Nanobody edits against an Astyanax mexicanus immunoglobulin V-set protein

The target is an immunoglobulin V-set domain-containing protein from Astyanax mexicanus; the sequence used may be one domain of it. The binder is a nanobody of 113 residues. Both chains are numbered sequentially from their first residue.

Target sequence: ITQSERRAAAGSSLILPLGYSQDSVLYAQWRYKEQTFAIYRNKNKQITITNELQFSGRLKVNSDDLSVEVMNLQLSDSGRYFIVAQSSSGDQLPNKIIILTVYDVINVEIKSEQTWKAATNSCDVHLLCRASEDQTVSYRWRGFKEENGAQLNFTLKPEEGDVTLNCSASGSTGNGSNTSTVKCTPEKFGRDFPPHSSGRVGSGSRK

Starting design: QVQLVESGGGLVQPGRSLRLSCAASGYTIGYFTMAWYRQAPGKQRELVASITASGRTNYADSVKGRFTISRDNGKNTVYLQMNSLKPEDTAVYYCNVYLGDYWGQGTQVTVSS

Folding the sequences together gives this model.
């Protein structure tokens, strides 16, 4: 038995190759929810869709690679996929099992603020990671600093250059992430132009 | 879990006052520039007021002298004091981090003559 775990975003594809050389397999089945949805026969050298199950219109056969693709994945496509094969000598080959988890994509914004501290020649940096308020999510920071929670605080010196922070948001059915690059910029003497003016936020988005 | 909850809206006569509140949880508002926005039916959302981490404020021209943004870091809450209300101030008011893309429910303010 060969078992692997796969995570895939909703809307992406799962590729299910035969996983054995064409000449070593007499017959194979692709199975999901106790049902066969595709078969391979050495006699024909072809994969045939036998039952679309819940995948109507989303199954693709690639005879060159001997694979079945489940396209436009939905959350309900999560589960165990089996490839069961009989060898050319008539023996049952080890089952191949793919455990698929399909997840929703969560969009994530990162906001940063920094304050220059002349006494220490450093910046106090504050980052906030947000997903839509309609979602209950947990947050994790990785990169230059690692920490749980929506807010990340740290000190950065100009000589440390650009640093990268990734925030991941995990919900019950979804995941998402975003990355921010931060550089400590000392306070300038004088300004080349006035402080930024307030403006209308031009977002036309409503939720 | 990050959340901003607006409250304090209502129906008022022109010339009266309202005070809006925005309670935050899941982060410390004192580190960020916070803002109030509003959106009237059929119009784009517009910035009304902002307050920086250091306490500097800015206002849209249409509300200068009538509205005051403030913050209580101990309560993790941002306020908008709205005086001398006009029918043109009728809108749903939203609190957010400055230039944030994700919005709460807002609070309805209706100024009716």
């Amino acid at each position: 038995i060969t078992q692997s775990e796969r995570r895939a975003a909703a809307g992406s594809s799962l590729i299910l190759p035969l996983g054995y050389s064409q000449d070593s397999v007499l017959y194979a089945q692709w199975r999901y929810k106790e049902q066969t949805f595709a078969i391979y026969r050495n006699k024909n050298k072809q994969i045939t869709i036998t039952n679309e199950l819940q995948f109507s219109g989303r199954l693709k056969v690639n005879s060159d690679d001997l694979s079945v693709e489940v396209m436009n994945l939905q959350l309900s496509d999560s589960g165990r996929y089996f490839i069961v094969a009989q060898s050319s000598s008539g023996d049952q080959l080890p089952n191949k099992i793919i455990i698929l988890t399909v997840y929703d994509v969560i969009n994530v914004e990162i906001k940063s603020e920094q304050t220059w501290k002349a006494a220490t020649n450093s910046c106090d940096v504050h980052l906030l990671c947000r997903a839509s308020e309609d979602q209950t999510v947990s947050y994790r920071w990785r990169g230059f600093k690692e920490e749980n929670g929506a807010q990340l605080n740290f000190t950065l010196k100009p000589e440390e250059g650009d640093v990268t922070l990734n925030c991941s948001a995990s919900g019950s059915t979804g995941n998402g992430s975003n990355t921010s690059t931060v550089k400590c910029t000392p306070e300038k003497f004088g300004r080349d132009f006035p402080p930024h003016s307030s403006g209308r936020v031009g977002s036309g988005s409503r939720k | 879990q990050v959340q901003l909850v607006e409250s304090g809206g209502g129906l008022v006569q022109p010339g009266r006052s309202l005070r809006l509140s925005c309670a935050a949880s899941g982060y410390t508002i004192g580190y960020f520039t916070m803002a109030w926005y509003r959106q009237a039916p059929g119009k784009q959302r517009e910035l009304v007021a902002s307050i920086t981490a250091s306490g500097r404020t800015n206002y849209a021209d249409s509300v200068k002298g009538r509205f005051t943004i403030s913050r209580d870091n101990g309560k993790n809450t941002v306020y908008l004091q709205m005086n001398s209300l006009k029918p043109e101030d009728t809108a749903v008011y939203y609190c957010n981090v400055y230039l944030g893309d994700y919005w709460g429910q807002g609070t309805q303010v209706t100024v009716s003559s």

The structures here are models and the effects on binding are calculated from them; none of it has been tested at the bench.

The starting design sits against neighboring strands of the target. One carries E109, I110, K111 and E113, another runs from H126 to R130, and Q151 and N153 lie close by. The surface is mixed: leucines at 127 and 128, with acidic and basic side chains around them. From CDR1 of the binder, Y27 rests on target L128 and Q151, Y31 on H126, and F32 on E113, H126, L127 and L128. T33 hydrogen-bonds to E113 through both backbone and side chain, and the backbone of T28 bonds to Q151. From CDR3, N96 hydrogen-bonds to R130, V97 lies on K111, and the backbones of L99 and D101 bond to K111 and E109. The acid of D101 is also close to the acid of E109. Y102 covers N107, E109 and R130 to S132, with hydrogen bonds to N107 and R130. Framework residues V2, L4, Y37 and L47 add contacts at the edges.

Trial 1 makes the edit V97S in CDR3 of the starting design. V97 lies against target K111. Predicted binding is far weaker, and the running best stays as it is. The model does not place S97 reliably, so its new contacts cannot be read. Serine is smaller and more polar than valine, which probably leaves less to cover the carbon chain of K111.

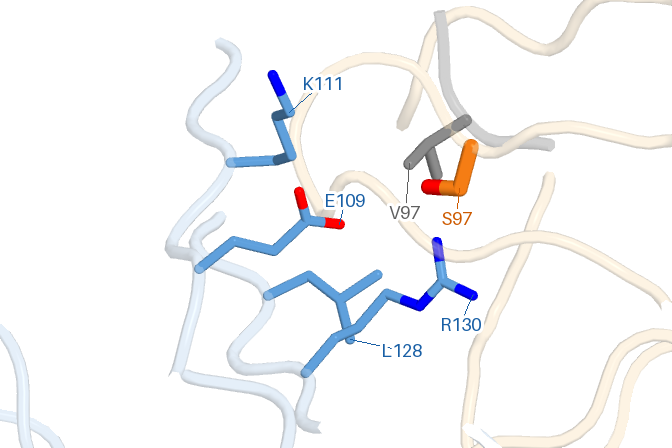
Close-up of V97S, old side chain gray and new one orange, with target residues E109, K111, L128 and R130 in blue. Here and below, any dashes link polar atoms that lie close in one sampled model; the text counts only contacts that most of the models share.

Trial 2 combines Y27F/F32N/N96R on the starting design. Y27 touches target L128 and Q151, F32 covers E113 and H126 to L128, and N96 hydrogen-bonds to R130. The calculation disfavors the combination, and the starting design remains the running best. The nanobody takes up a different pose, in which F27 has no lasting contact, N32 only grazes A10 and G11, and R96 brushes N107. One likely factor is that polar asparagine cannot replace the greasy ring of F32 over the leucines, though the three edits are not separated.

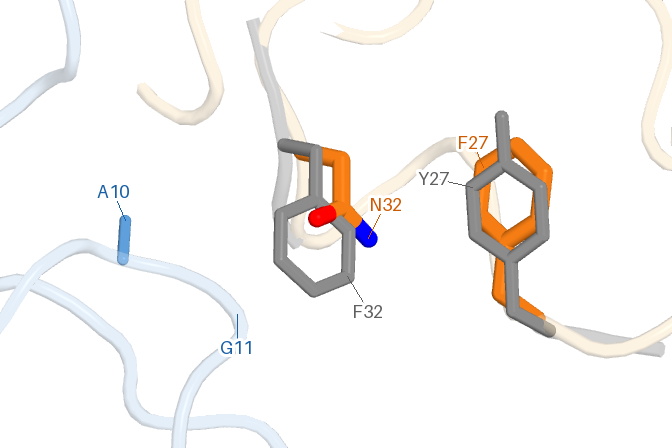
Close-up of Y27F and F32N, with target residues A10 and G11.

Trial 3 tries Y27V/F32W/Y102F, again on the starting design. The first two positions are the CDR1 aromatics over L128 and its neighbors. Y102, in CDR3, covers N107, E109 and R130 to S132, and its side chain bonds to the backbone of N107. This set is predicted to destabilize the complex severely, so it is not kept. No trustworthy placement emerges for the new side chains. Y102F removes a hydroxyl that takes part in a hydrogen bond, and Y27V removes a ring; either may contribute, but the trial cannot say how much.

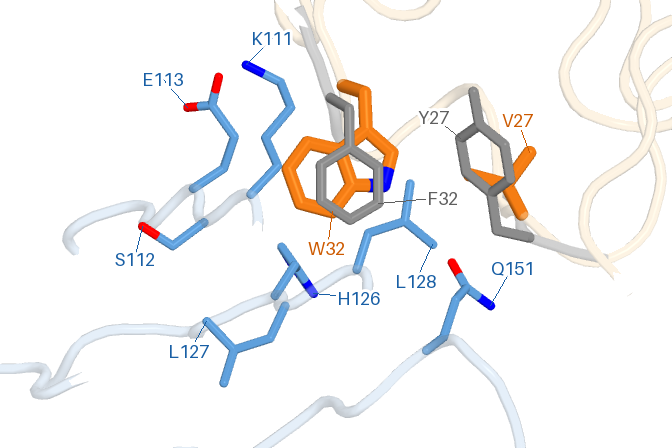
Close-up of Y27V and F32W, with target residues K111, S112, E113, H126, L127, L128 and Q151.

Trial 4 makes Y27F alone on the starting design. Y27 rests on target L128 and Q151, with no hydrogen bond from its hydroxyl in the model. Predicted binding is stronger, and Y27F is carried forward in the new running best. F27 stays on L128 while the pose shifts; F32 now also reaches Q151, Q1 bonds to the backbone of V137, and D101 forms a salt bridge with R200. The likely reason is that phenylalanine keeps the ring against L128 without burying an unpaired hydroxyl.

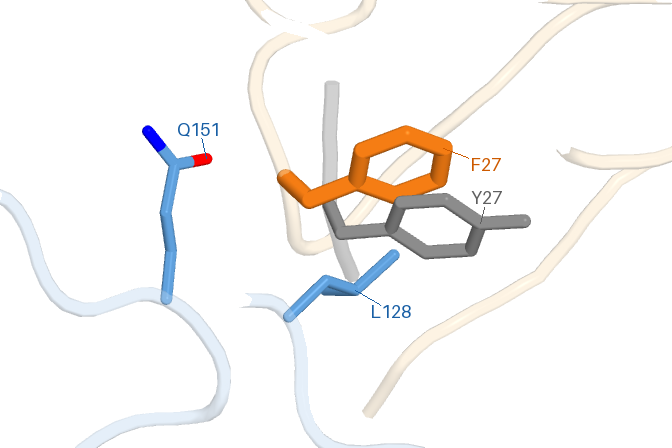
Close-up of Y27F, with target residues L128 and Q151.

Trial 5 puts L99A/G100K/Y102R into CDR3 of the running best. The backbone of L99 bonds to target K111, G100 lightly touches E109 and K111, and Y102 covers N107, E109 and R130 to S132. The outcome is a far weaker predicted complex, and the running best is unchanged. The new contacts are too uncertain to describe. Two added positive charges near K111 and R130 would be expected to meet repulsion, which may explain much of the loss.

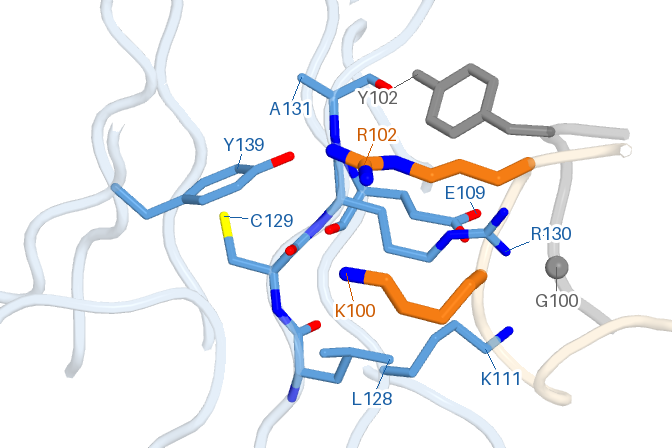
Close-up of G100K and Y102R, with target residues E109, K111, L128, C129, R130, A131 and Y139.

Trial 6 changes three CDR1 positions of the running best, F27H/F32L/T33S. F27 lies on target L128, F32 spans E113, H126, L127, L128 and Q151, and T33 bonds to E113 through backbone and side chain. The calculation strongly disfavors the set, and none of it is kept. The modeled interface is not dependable enough to show what the replacements touch. Histidine is more polar than phenylalanine and leucine lacks a ring, so weaker cover over the L128 region is a plausible cause.

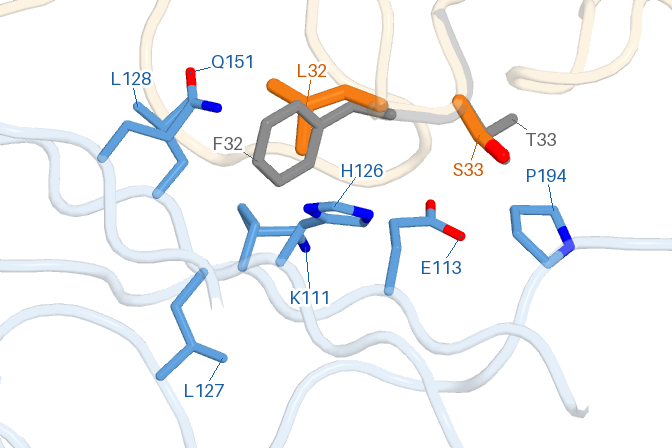
Close-up of F32L and T33S, with target residues K111, E113, H126, L127, L128, Q151 and P194.

Trial 7 applies Y31G/F32L/D101L to the running best. Y31 lies on target H126, and F32 covers H126 and the leucines beside it. D101 sits near E109, bonds to it through its backbone, and pairs with R200. Predicted binding falls a long way, and the running best stands. Again the model gives no reliable view of the new contacts. The edits remove two neighboring aromatic rings from CDR1, a probable contributor, although the share of D101L is unknown.

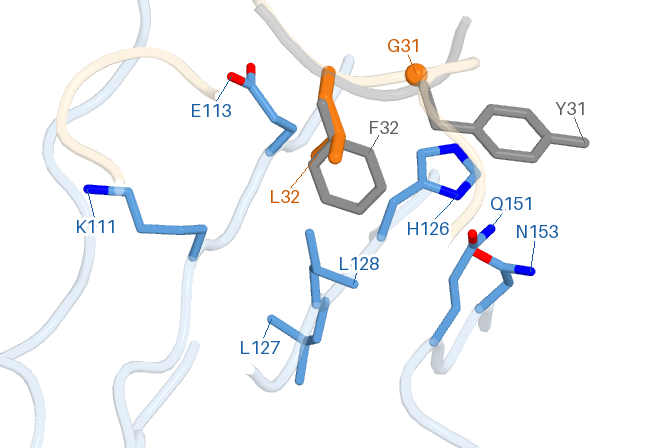
Close-up of Y31G and F32L, with target residues K111, E113, H126, L127, L128, Q151 and N153.

Trial 8 isolates Y31L on the running best. Y31 lies on target H126. This single edit is predicted to destabilize the complex badly, and it is dropped. L31 has no well-defined position in the model. Leucine is greasy but not aromatic and has no hydroxyl, so it is probably a poorer partner for the histidine ring.

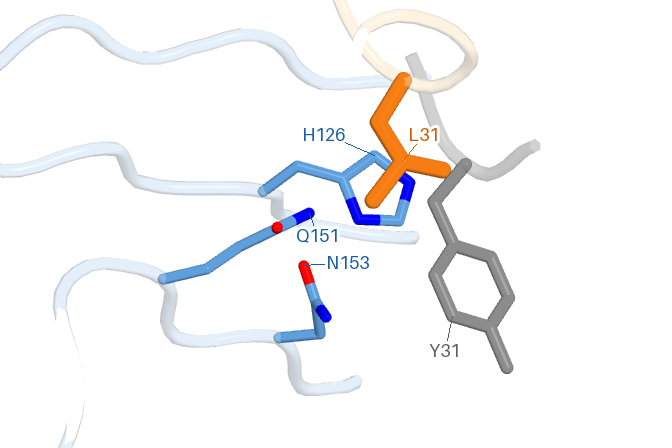
Close-up of Y31L, with target residues H126, Q151 and N153.

Trial 9 makes L99F on the running best. The recorded link of L99 to the target is a hydrogen bond from its backbone to K111. Predicted binding is essentially unchanged, and the running best keeps L99. F99 holds the same backbone bond. Since that bond does not depend on the side chain, a swap between two greasy residues plausibly matters little here.

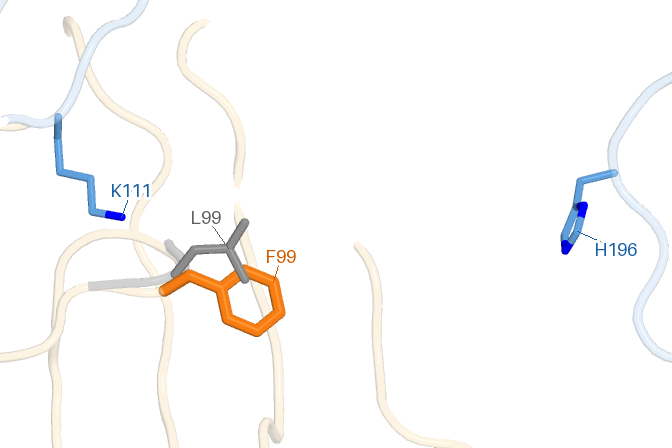
Close-up of L99F, with target residues K111 and H196.

Trial 10 tests N96Y/V97M/D101W on the running best. N96 bonds to target R130, V97 lies on K111, and D101 contacts E109 and pairs with R200. The complex is predicted to be far less stable, so the running best carries on unaltered. The placement of the new residues is too doubtful to interpret. All three replacements are larger, so crowding is possible, but the contacts do not settle which edit is responsible.

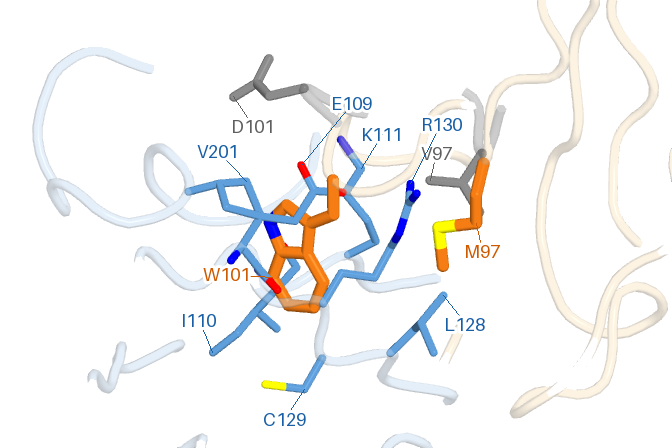
Close-up of V97M and D101W, with target residues E109, I110, K111, L128, C129, R130 and V201.

Trial 11 makes Y98L alone on the running best. Y98 rests on target F193 and P194. Predicted binding is far weaker, and Y98 is retained. L98 only skims K111 in a shifted pose. F32 gains K111 and V97 gains L128, but the hydrogen bonds of N96 to R130, L99 to K111 and D101 to E109 disappear. Leucine has no ring to offer F193 and P194, and that loss, together with the missing bonds, likely outweighs the new contacts.

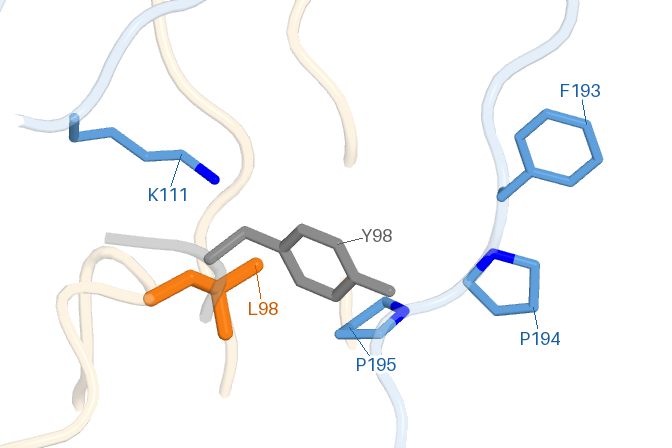
Close-up of Y98L, with target residues K111, F193, P194 and P195.

Trial 12 joins Y98L/L99F/D101F on the running best. Y98 rests on target F193 and P194, and the backbone of L99 bonds to K111. D101 bonds to E109 through its backbone, holds its acid near that of E109, and pairs with R200. The calculation favors the combination, and all three edits are carried forward. In a shifted pose L98 lies on K111, E113 and L128, while F99 has no lasting contact. F101 covers E109 to K111 and L128 to R130, and its backbone bonds to R130. F27 and Y31 now reach Q151, and T28 gains a side-chain bond to it; the contacts of Q1 with V137, V2 with R130 and F32 with E113 are lost. Replacing an acid near E109 with a broad greasy ring probably helps, but D101F is not tested alone, so the gain belongs to the set.

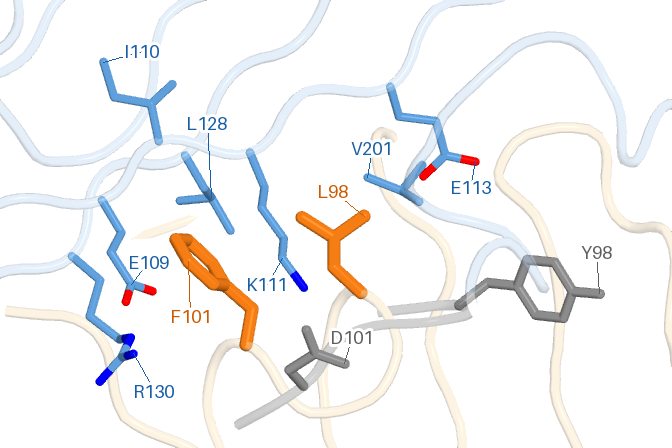
Close-up of Y98L and D101F, with target residues E109, I110, K111, E113, L128, R130 and V201.

Trial 13 applies G26Q/T28R/R56S to the running best. G26 barely meets target A150, T28 bonds to Q151 through backbone and side chain, and R56, in CDR2, has no lasting contact. Predicted binding is much weaker, and the running best remains. The resulting contacts cannot be modeled with confidence. T28R replaces a small hydroxyl side chain that bonds to Q151 with a long charged one, a possible cause that the trial does not isolate.

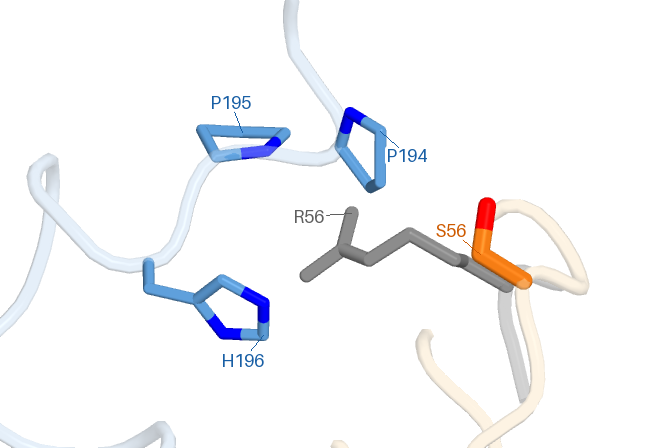
Close-up of R56S, with target residues P194, P195 and H196.

Trial 14 introduces F32I/T33Y/R56F into the running best. F32 covers target H126, L127, L128 and Q151, T33 bonds twice to E113, and R56 is free of lasting contact. The set is strongly disfavored by the calculation and is not adopted. Where the new side chains settle remains unclear. Isoleucine is greasy but lacks the flat ring of F32, and tyrosine is much bulkier than threonine; either could hurt.

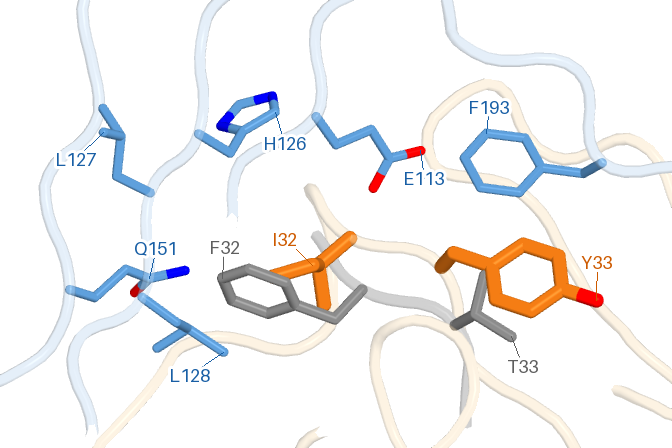
Close-up of F32I and T33Y, with target residues E113, H126, L127, L128, Q151 and F193.

Trial 15 makes L98F/F99L/F101D on the running best. L98 lies on target K111, E113 and L128, F99 has no lasting contact, and F101 spans E109 to K111 and L128 to R130. Predicted binding is weaker, and the running best is kept. F98 just reaches K111, L99 regains its backbone bond to K111, and D101 returns to E109 with its acid close by. V2 and N96 again meet R130 and F32 meets E113, but T28 loses its side-chain bond to Q151 and Y31 loses Q151 and N153. Giving up the greasy cover of F101 for an acid near E109 is a likely part of the cost.

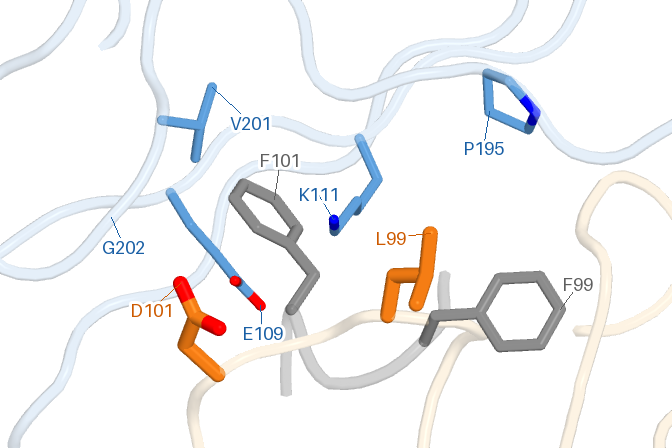
Close-up of F99L and F101D, with target residues E109, K111, P195, V201 and G202.

The overall best is therefore the design from trial 12, which differs from the start by Y27F/Y98L/L99F/D101F. Its predicted binding is far stronger than that of the starting design, and confidence in its modeled interface is moderate.

Final design: QVQLVESGGGLVQPGRSLRLSCAASGFTIGYFTMAWYRQAPGKQRELVASITASGRTNYADSVKGRFTISRDNGKNTVYLQMNSLKPEDTAVYYCNVLFGFYWGQGTQVTVSS

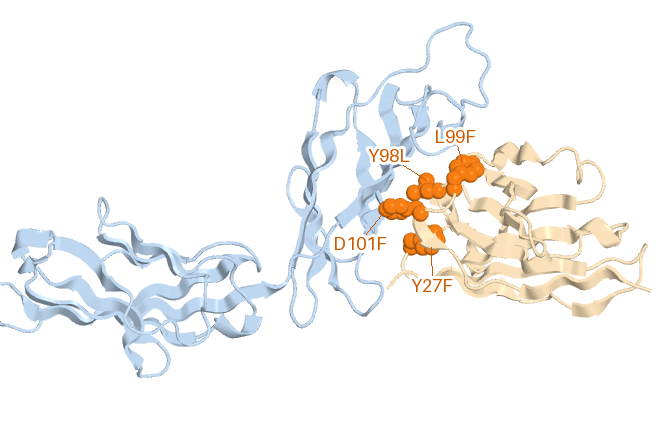
The whole final complex, target pale blue and binder pale orange, with the side chains that differ from the start as orange spheres.

What the predictions favor is an aromatic CDR1 beside a greasy CDR3, both centered on target L128. Position 27 suits phenylalanine. Position 31 wants tyrosine against H126, since leucine alone costs a great deal. Phenylalanine at 32 is the safest choice over H126, L127 and L128: asparagine, tryptophan, leucine and isoleucine all appear in losing sets, though never alone. T28 and T33 are worth keeping for their bonds to Q151 and E113, with the same caution.

In CDR3, position 97 needs a compact greasy residue; serine alone fails, and methionine fails in company. Position 98 depends on its neighbors: leucine is poor by itself but works beside F99 and F101. Position 99 tolerates leucine or phenylalanine. Position 101 appears to favor phenylalanine, whose ring spans both strands, and Y102 is best left alone, as phenylalanine and arginine there occur only in losing sets. The bond from N96 to R130 seems dispensable, because the final design lacks it.

The things to avoid are small or polar side chains over the L128 region, added positive charge near K111 and R130, and an acid held close to E109.